# Ranking antibody variants against ModE

The target was the DNA-binding transcriptional regulator ModE from Bacillota, possibly a single domain of it: MKSYLPKRFDFRVRVFMEEPDFGKGVAQLLSLTREKGSLSAAYKSMGMAASKAWKILNRAEADLGVKLVERKSGGKQGGGSHLTPEGEDILNRYENFQKEVAEAVKRSFIKNFGNSGES

The starting antibody Fv, numbered sequentially along VH and along VL: VH: EVQLVQSGAEVKKPGASVKVSCKASGYDIDFDYHHWVRQAPGQGLEWIGLIRLFYGVTTYRRKFQGRVTMTADTSTSTVYMELSSLRSEDTAVYYCARSDYGPNSGRRFDYWGQGTLVTVSS VL: DVQVTQSPSSLSASVGDRVTITCRSSQSLLYSDGKNRLSWYLHKPGKAPQLLIYEASSRASGVPDRFSGSGSGTDFTLTISSLQPEDFATYYCQQGYGTPRTFGQGTKVEIK

Computed backbone of the complex, before any changes:
Amino acid sequence: MKSYLPKRFDFRVRVFMEEPDFGKGVAQLLSLTREKGSLSAAYKSMGMAASKAWKILNRAEADLGVKLVERKSGGKQGGGSHLTPEGEDILNRYENFQKEVAEAVKRSFIKNFGNSGES
Amino acid sequence: EVQLVQSGAEVKKPGASVKVSCKASGYDIDFDYHHWVRQAPGQGLEWIGLIRLFYGVTTYRRKFQGRVTMTADTSTSTVYMELSSLRSEDTAVYYCARSDYGPNSGRRFDYWGQGTLVTVSS
Amino acid sequence: DVQVTQSPSSLSASVGDRVTITCRSSQSLLYSDGKNRLSWYLHKPGKAPQLLIYEASSRASGVPDRFSGSGSGTDFTLTISSLQPEDFATYYCQQGYGTPRTFGQGTKVEIK
């Protein structure tokens, strides 16, 4: 057994047109916005400053050329936020892509850094 | 086939903590939502919170905030719920439950563990 | 918090009866995708809850077609068209629109 072999791995995936501005952070912000019905509630639950949340969202929107979040128009009680159809679509595609990549990376990690069973 | 198997019944004194496990099989626990729901004797179902490992996110119902911690171990495909500062009203059957990710975003519970009775008595 | 309230809290019925249970939400559960975030569960003593209906009207996999759901917005109904012996249980509605997720108080369906 080689005690120095790593037991875990990490990886990052970003999707983009020109600038790699849509990654796990934007995906998390969108996923929480969908869950909570509010962009503000989403970034607060992440412990993220409002300015950072808007910055990463605006960058991803600018790169993709579409809005990902829109304000729900509400009278006096205001609205919240929800994902646009494009935001829903991209988030779902990103999450499926990430799951498939993670499965492939896990197999590759085991192949190249497994396994203690050799004698 | 998706299956959730929980740890056995626990008896605790007031002020103690309990940690309930939920071992998942038939899927990768990273992407789905895992919820905890309890039922006190003679009561209905009460949602406690959720964990989603992919984003490292936990969300707890307000009444449990500060007393509950949800964690997971991907190497054993196990999610955990720890409830501290136990009171007699925390006596209940505790369930873990799974929701798929994607458009439904953890909104319904399609698979459940068998439940774990936690009894809090002096 | 979004609250859901069931009616009745209990009922007695015979095998073969048509049973209806209502669920009312404190706010609309209709999401921006046109789907209602309302689910129904069956719960028997000593067993885990079982998902019956999701999105107000969609049956979960393996659920018999005697179970149906209807309604939109704030008012929802679970119908069992012909009650079977295995259907004597407590039924819960659950909203998945917001956080926290909340359940109705339950409806116990008992043998007459």

All structures and effects on binding were computed, and none was tested by experiment.

## Step 1: VH Y33R

VH Y33R gave a far poorer predicted binder than the starting design, which remained the current lead. In CDR-H1, Y33 had made a hydrogen bond to target S31, whereas the variant could not be placed reliably on the target. Arginine can also donate hydrogen bonds, so its length or charge may have been the difficulty.

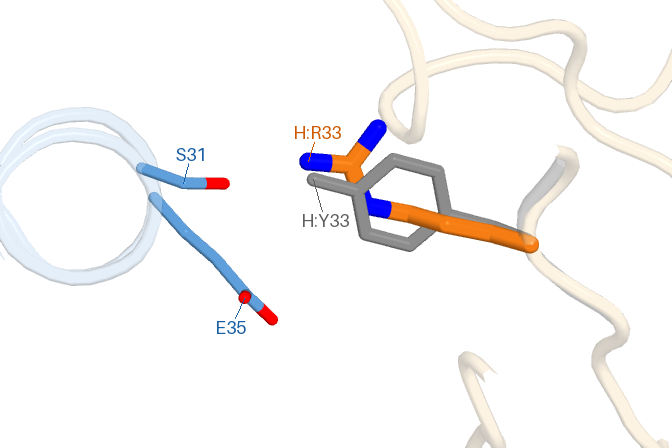
VH Y33R laid onto the earlier pose, with the old side chain gray, the new one orange, and target S31 and E35 blue. These views use one predicted model apiece and draw its polar contacts as dashes; some don't hold up in repeat predictions, and the text doesn't count them.

## Step 2: VL R37Y

After VL R37Y, the antibody was predicted to bind tighter, and this variant became the current lead. Neither residue at this CDR-L1 position made a consistent target contact, and the hydrogen bond from VH Y33 to target S31 disappeared. The contacts did not explain the gain, but they suggested that this bond was dispensable.

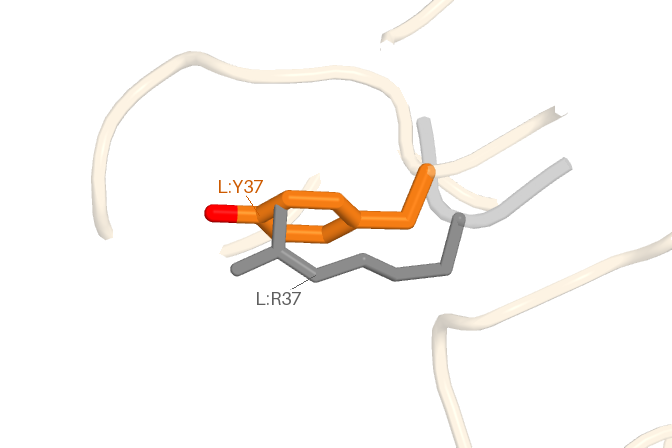
VL R37Y, with no target residue near enough to draw.

## Step 3: VH F31D and Y101Q

With VH F31D and Y101Q, the complex was expected to form far less readily, and both edits were dropped. In the current lead, F31 of CDR-H1 rested against target Q98 and K99. Y101 of CDR-H3 lay against target E95 and K99 and hydrogen-bonded to N96.

No dependable binding arrangement emerged for the variant. Aromatic rings can cover the carbon stems of long polar side chains, and removing two from one helical patch may have cost too much packing.

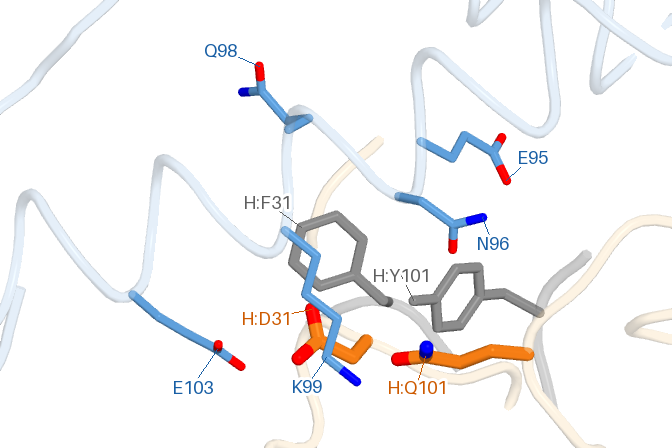
VH F31D and Y101Q laid onto the earlier pose, near target E95, N96, Q98 and K99.

## Step 4: VH Y55M and T59P

Against the current lead, VH Y55M with T59P ranked far worse in predicted binding and was set aside. Both positions lay in CDR-H2. Y55 had nestled against target K24, A27, Q28 and S31, hydrogen-bonding to E95 and, through backbone, to Q28. VH T59 had hydrogen-bonded to target K36.

The variant's placement was uncertain. Methionine lacks tyrosine's ring and hydroxyl, while proline constrains the backbone, so either edit could have been responsible.

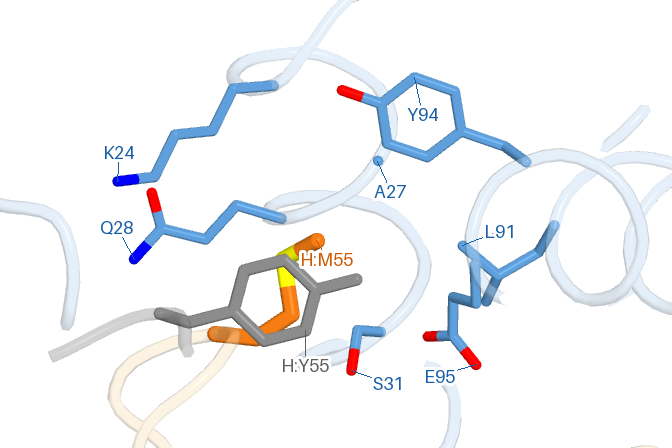
VH Y55M among target residues including K24, A27, Q28, S31 and E95.

## Step 5: VH F54H and T59H

The variant carrying VH F54H and T59H was a weaker predicted binder than the current lead and was not kept. In CDR-H2, F54 had packed against target K24 and Q98 and made a backbone hydrogen bond to K24. Histidine kept the packing but bonded to Q98 instead.

VH H59 only grazed target E35 and K36, losing threonine's hydrogen bond to K36. The new bond at VH position 54 apparently did not make up for the combined losses.

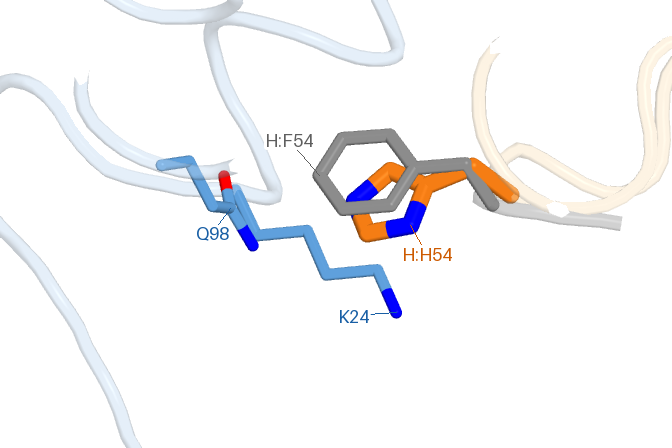
VH F54H beside target K24 and Q98.

## Step 6: VH L50Y and G102R

VH L50Y and G102R together made a poorer predicted binder, so the current lead stood. L50 in CDR-H2 had only brushed target E35, and tyrosine made similarly faint contact with L32 and E35. G102 in CDR-H3 had lightly touched target R34, N92 and E95, while arginine found no lasting partner.

VL Y31 gained a hydrogen bond to the backbone of target R34. Even so, neither larger side chain added a firm contact, and a positive charge near R34 may have been unfavorable.

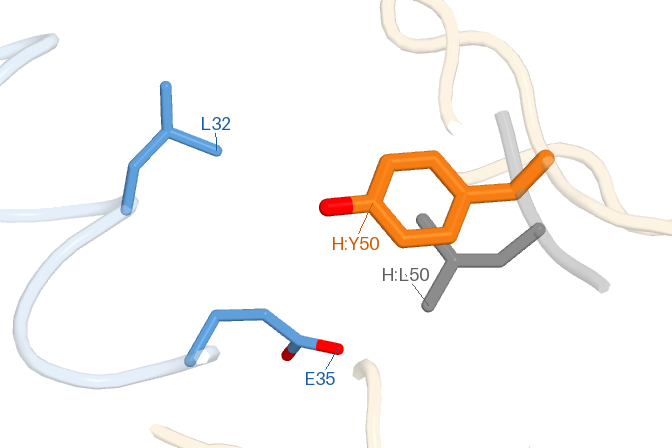
VH L50Y beside target L32 and E35.

## Step 7: VH F54Q

After VH F54Q, the antibody was predicted to bind more loosely, and the edit was discarded. Glutamine hydrogen-bonded to target Q98 but gave up the packing against K24 and Q98 and the backbone bond to K24. VH F31 also lost its contact with target Q98.

Elsewhere, VH Y33 regained its bond to target S31, and VL Y31 and S32 settled against target H82. Because this edit came alone, it suggested that the phenyl ring was worth more here than a new polar contact.

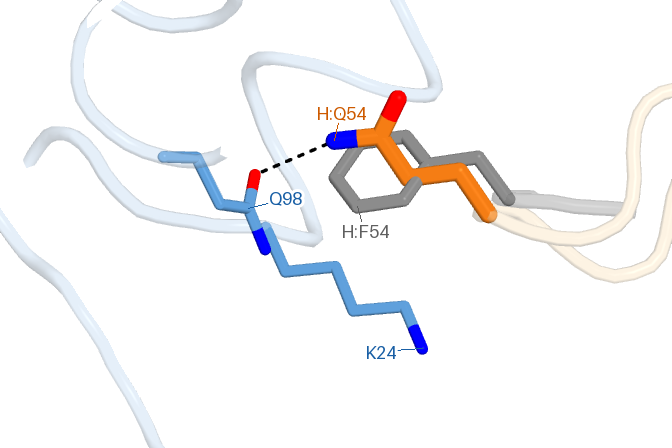
VH F54Q beside target K24 and Q98.

## Step 8: VH Y101E and VL G98I

With VH Y101E and VL G98I, the complex was expected to form far more readily, and the variant became the current lead. VH E101 exchanged tyrosine's packing and its bond to target N96 for a salt bridge with target K99. In CDR-L3, where glycine had made no stable contact, I98 packed against target E35 and K36.

VH Y33 bonded to target S31, VH R107 met target R34, and VL Y31 met target H82, while VH Y55 lost its backbone bond to target Q28. Both charge pairing and added nonpolar surface could have helped, and this step could not separate them.

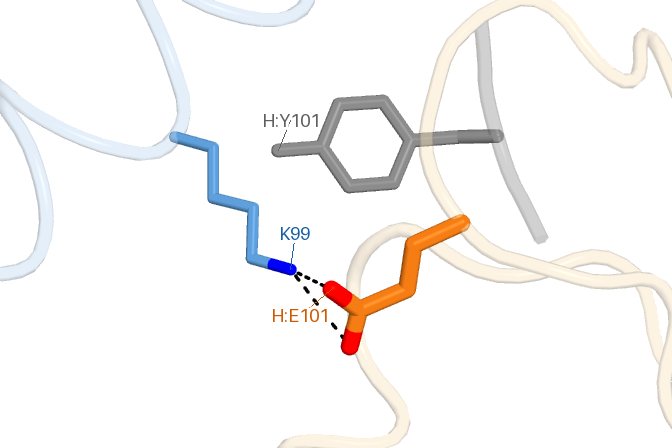
VH Y101E near target K99, with the old binder laid onto the new pose.

## Step 9: VH F54D and R107Y

Compared with the current lead, VH F54D plus R107Y was far worse in predicted binding and was rejected. F54 had supplied its ring contacts with target K24 and Q98. R107 in CDR-H3 had lain against target R34 despite their shared positive charge.

Tyrosine would remove that repulsion, but the variant yielded no trustworthy complex. Any relief may have been outweighed by lost packing at either position.

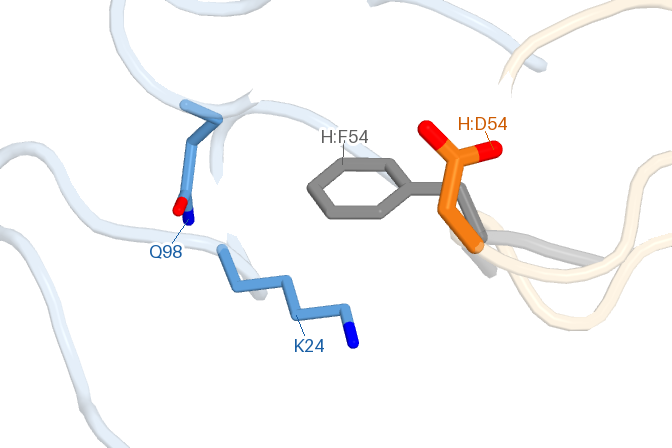
VH F54D laid onto the earlier pose, near target K24 and Q98.

## Step 10: VH E101Y and VL D33N

The variant with VH E101Y and VL D33N was a stronger predicted binder and took over as the current lead. The restored VH Y101 gave up the salt bridge, packed against target E95, N96 and K99, and hydrogen-bonded to N96. In CDR-L1, D33 had sat near the likewise negative target E88. Asparagine, similar in size but neutral, turned that probable repulsion into a hydrogen bond.

VH S105 also gained a bond to target R34, and VL Y97 added contacts with target K72 and H82, although VL I98 lost its packing against target E35. With VH position 101 back to tyrosine, the advantage over the step 2 design belonged jointly to VL G98I and D33N.

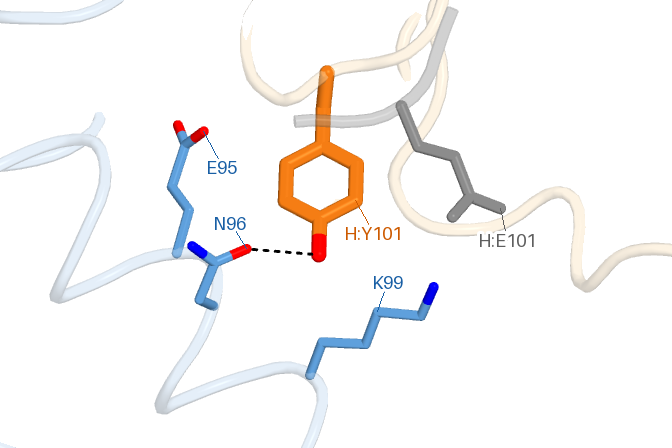
VH E101Y near target E95, N96 and K99, with the old binder laid onto the new pose.

## Step 11: VH F54P and Y55F

VH F54P with Y55F produced a far poorer predicted binder, leaving the current lead unchanged. Proline removed the ring that had touched target K24 and Q98, and phenylalanine removed the hydroxyl available to bond with target E95. The variant had no convincing position on the target, perhaps because of either loss or because proline distorted CDR-H2.

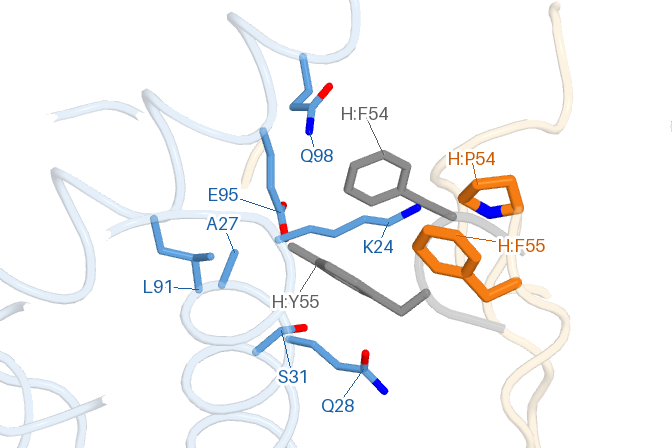
VH F54P and Y55F laid onto the earlier pose, near target residues including K24, Q28, E95 and Q98.

## Step 12: VH Y101D

After VH Y101D, predicted binding was looser, so tyrosine stayed. Aspartate held none of the contacts with target E95, N96 and K99. VH S105 also lost its bond to target R34, and VL Y97 its packing against target H82.

Glutamate at this position had reached target K99 in step 8. Aspartate carries the same charge but is one carbon shorter, which suggested that reach mattered.

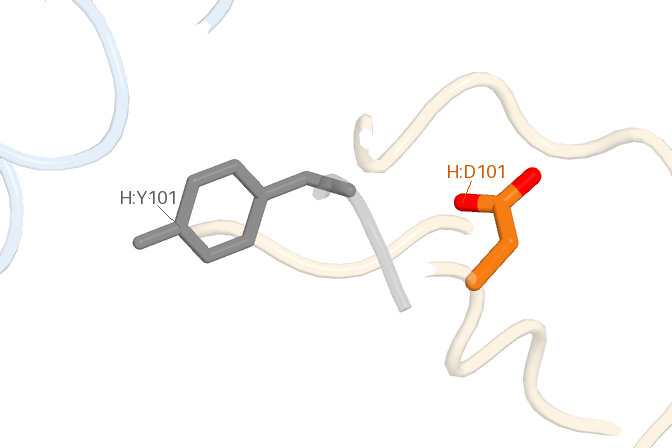
VH Y101D, with the old binder laid onto the new pose and no target residue near enough to draw.

## Step 13: VH F54D and VL S32F

With VH F54D and VL S32F, the complex was expected to form far less readily, and neither edit was retained. S32 in CDR-L1 had touched target H82 and hydrogen-bonded to the backbone of L83, while VH F54 had engaged target K24 and Q98.

The variant could not be positioned with confidence. Phenylalanine may have crowded the serine's site, but VH F54D had also accompanied a large drop in step 9 and might have sufficed alone.

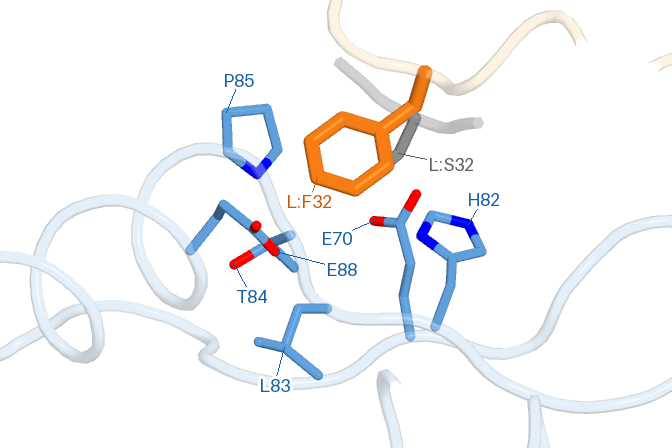
VL S32F among target residues including E70, H82, L83 and E88.

## Step 14: VH Y55A and VL T99D

Set against the current lead, VH Y55A with VL T99D ranked far worse in predicted binding and was dropped. Y55 had spanned target K24, A27, Q28, S31 and E95. T99 in CDR-L3 had leaned on target E35, with a hydrogen bond joining their backbones.

No reliable complex emerged. Alanine probably left a gap, and aspartate may have been repelled by target E35, but their separate effects were unknown.

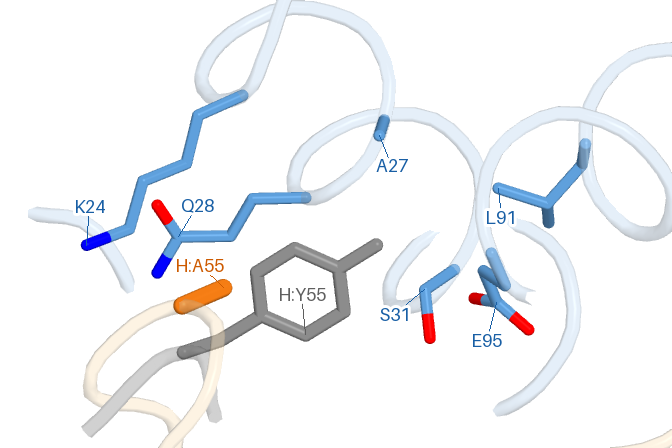
VH Y55A among target K24, A27, Q28, S31, L91 and E95.

## Step 15: VL S32G

As a variant of the current lead, VL S32G was predicted to bind about equally well and was not adopted. Serine's packing against target H82 and its bond to the L83 backbone gave way to a backbone hydrogen bond with H82. The exchange appeared roughly even, suggesting that this side chain was not essential.

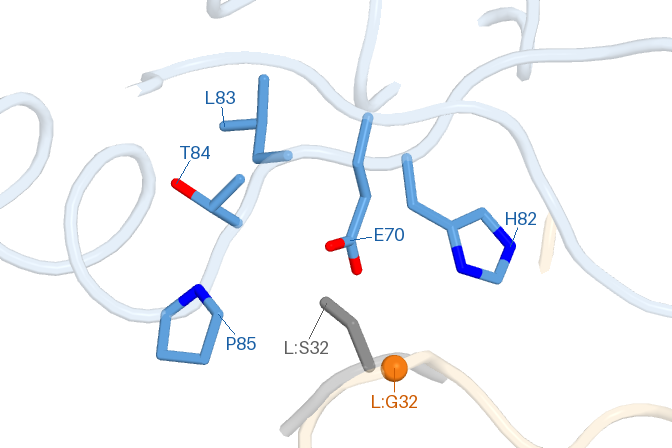
VL S32G near target E70, H82, L83, T84 and P85.

## The design with VL D33N, R37Y and G98I

The best design overall came from step 10. It carried VL D33N, R37Y and G98I with the starting VH, had a confidently modelled interface, and ranked far above the start in predicted binding.

Its sequence: VH: EVQLVQSGAEVKKPGASVKVSCKASGYDIDFDYHHWVRQAPGQGLEWIGLIRLFYGVTTYRRKFQGRVTMTADTSTSTVYMELSSLRSEDTAVYYCARSDYGPNSGRRFDYWGQGTLVTVSS VL: DVQVTQSPSSLSASVGDRVTITCRSSQSLLYSNGKNYLSWYLHKPGKAPQLLIYEASSRASGVPDRFSGSGSGTDFTLTISSLQPEDFATYYCQQGYITPRTFGQGTKVEIK

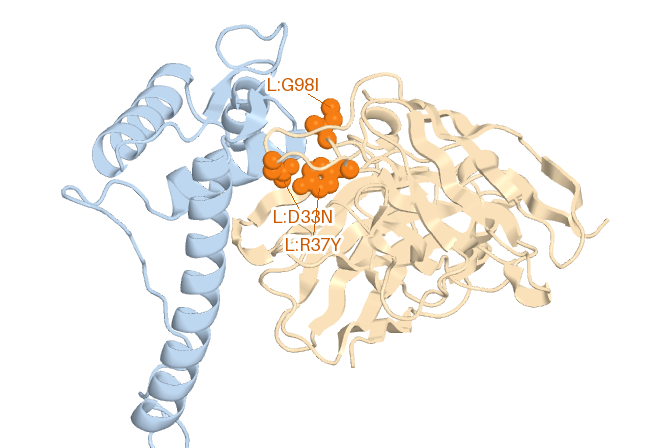
The whole final complex, with the target pale blue, the binder pale orange, and side chains that differ from the start as orange spheres.

## What the predictions favored against ModE

The predictions favored aromatic VH side chains against the target's helices: F54 on target K24 and Q98, Y55 between target K24–S31 and E95, F31 on target Q98 and K99, and Y101 on target E95, N96 and K99. Single edits supported VH F54 and Y101, although glutamate at 101 also appeared in an improved design. The evidence for VH F31 and Y55 came only from paired edits. VH R52, never varied, paired with target E95.

In VL, the favored combination placed nonpolar I98 against target K36 and neutral N33 beside target E88. VL Y37 helped without steady contact, and VL position 32 accepted either serine or glycine.

The predictions argued against arginine at VH 33, glutamine at VH 54 and aspartate at VH 101. Less directly, they discouraged other replacements of the CDR-H2 aromatics, prolines in that loop, and acidic side chains facing target E35 or E88.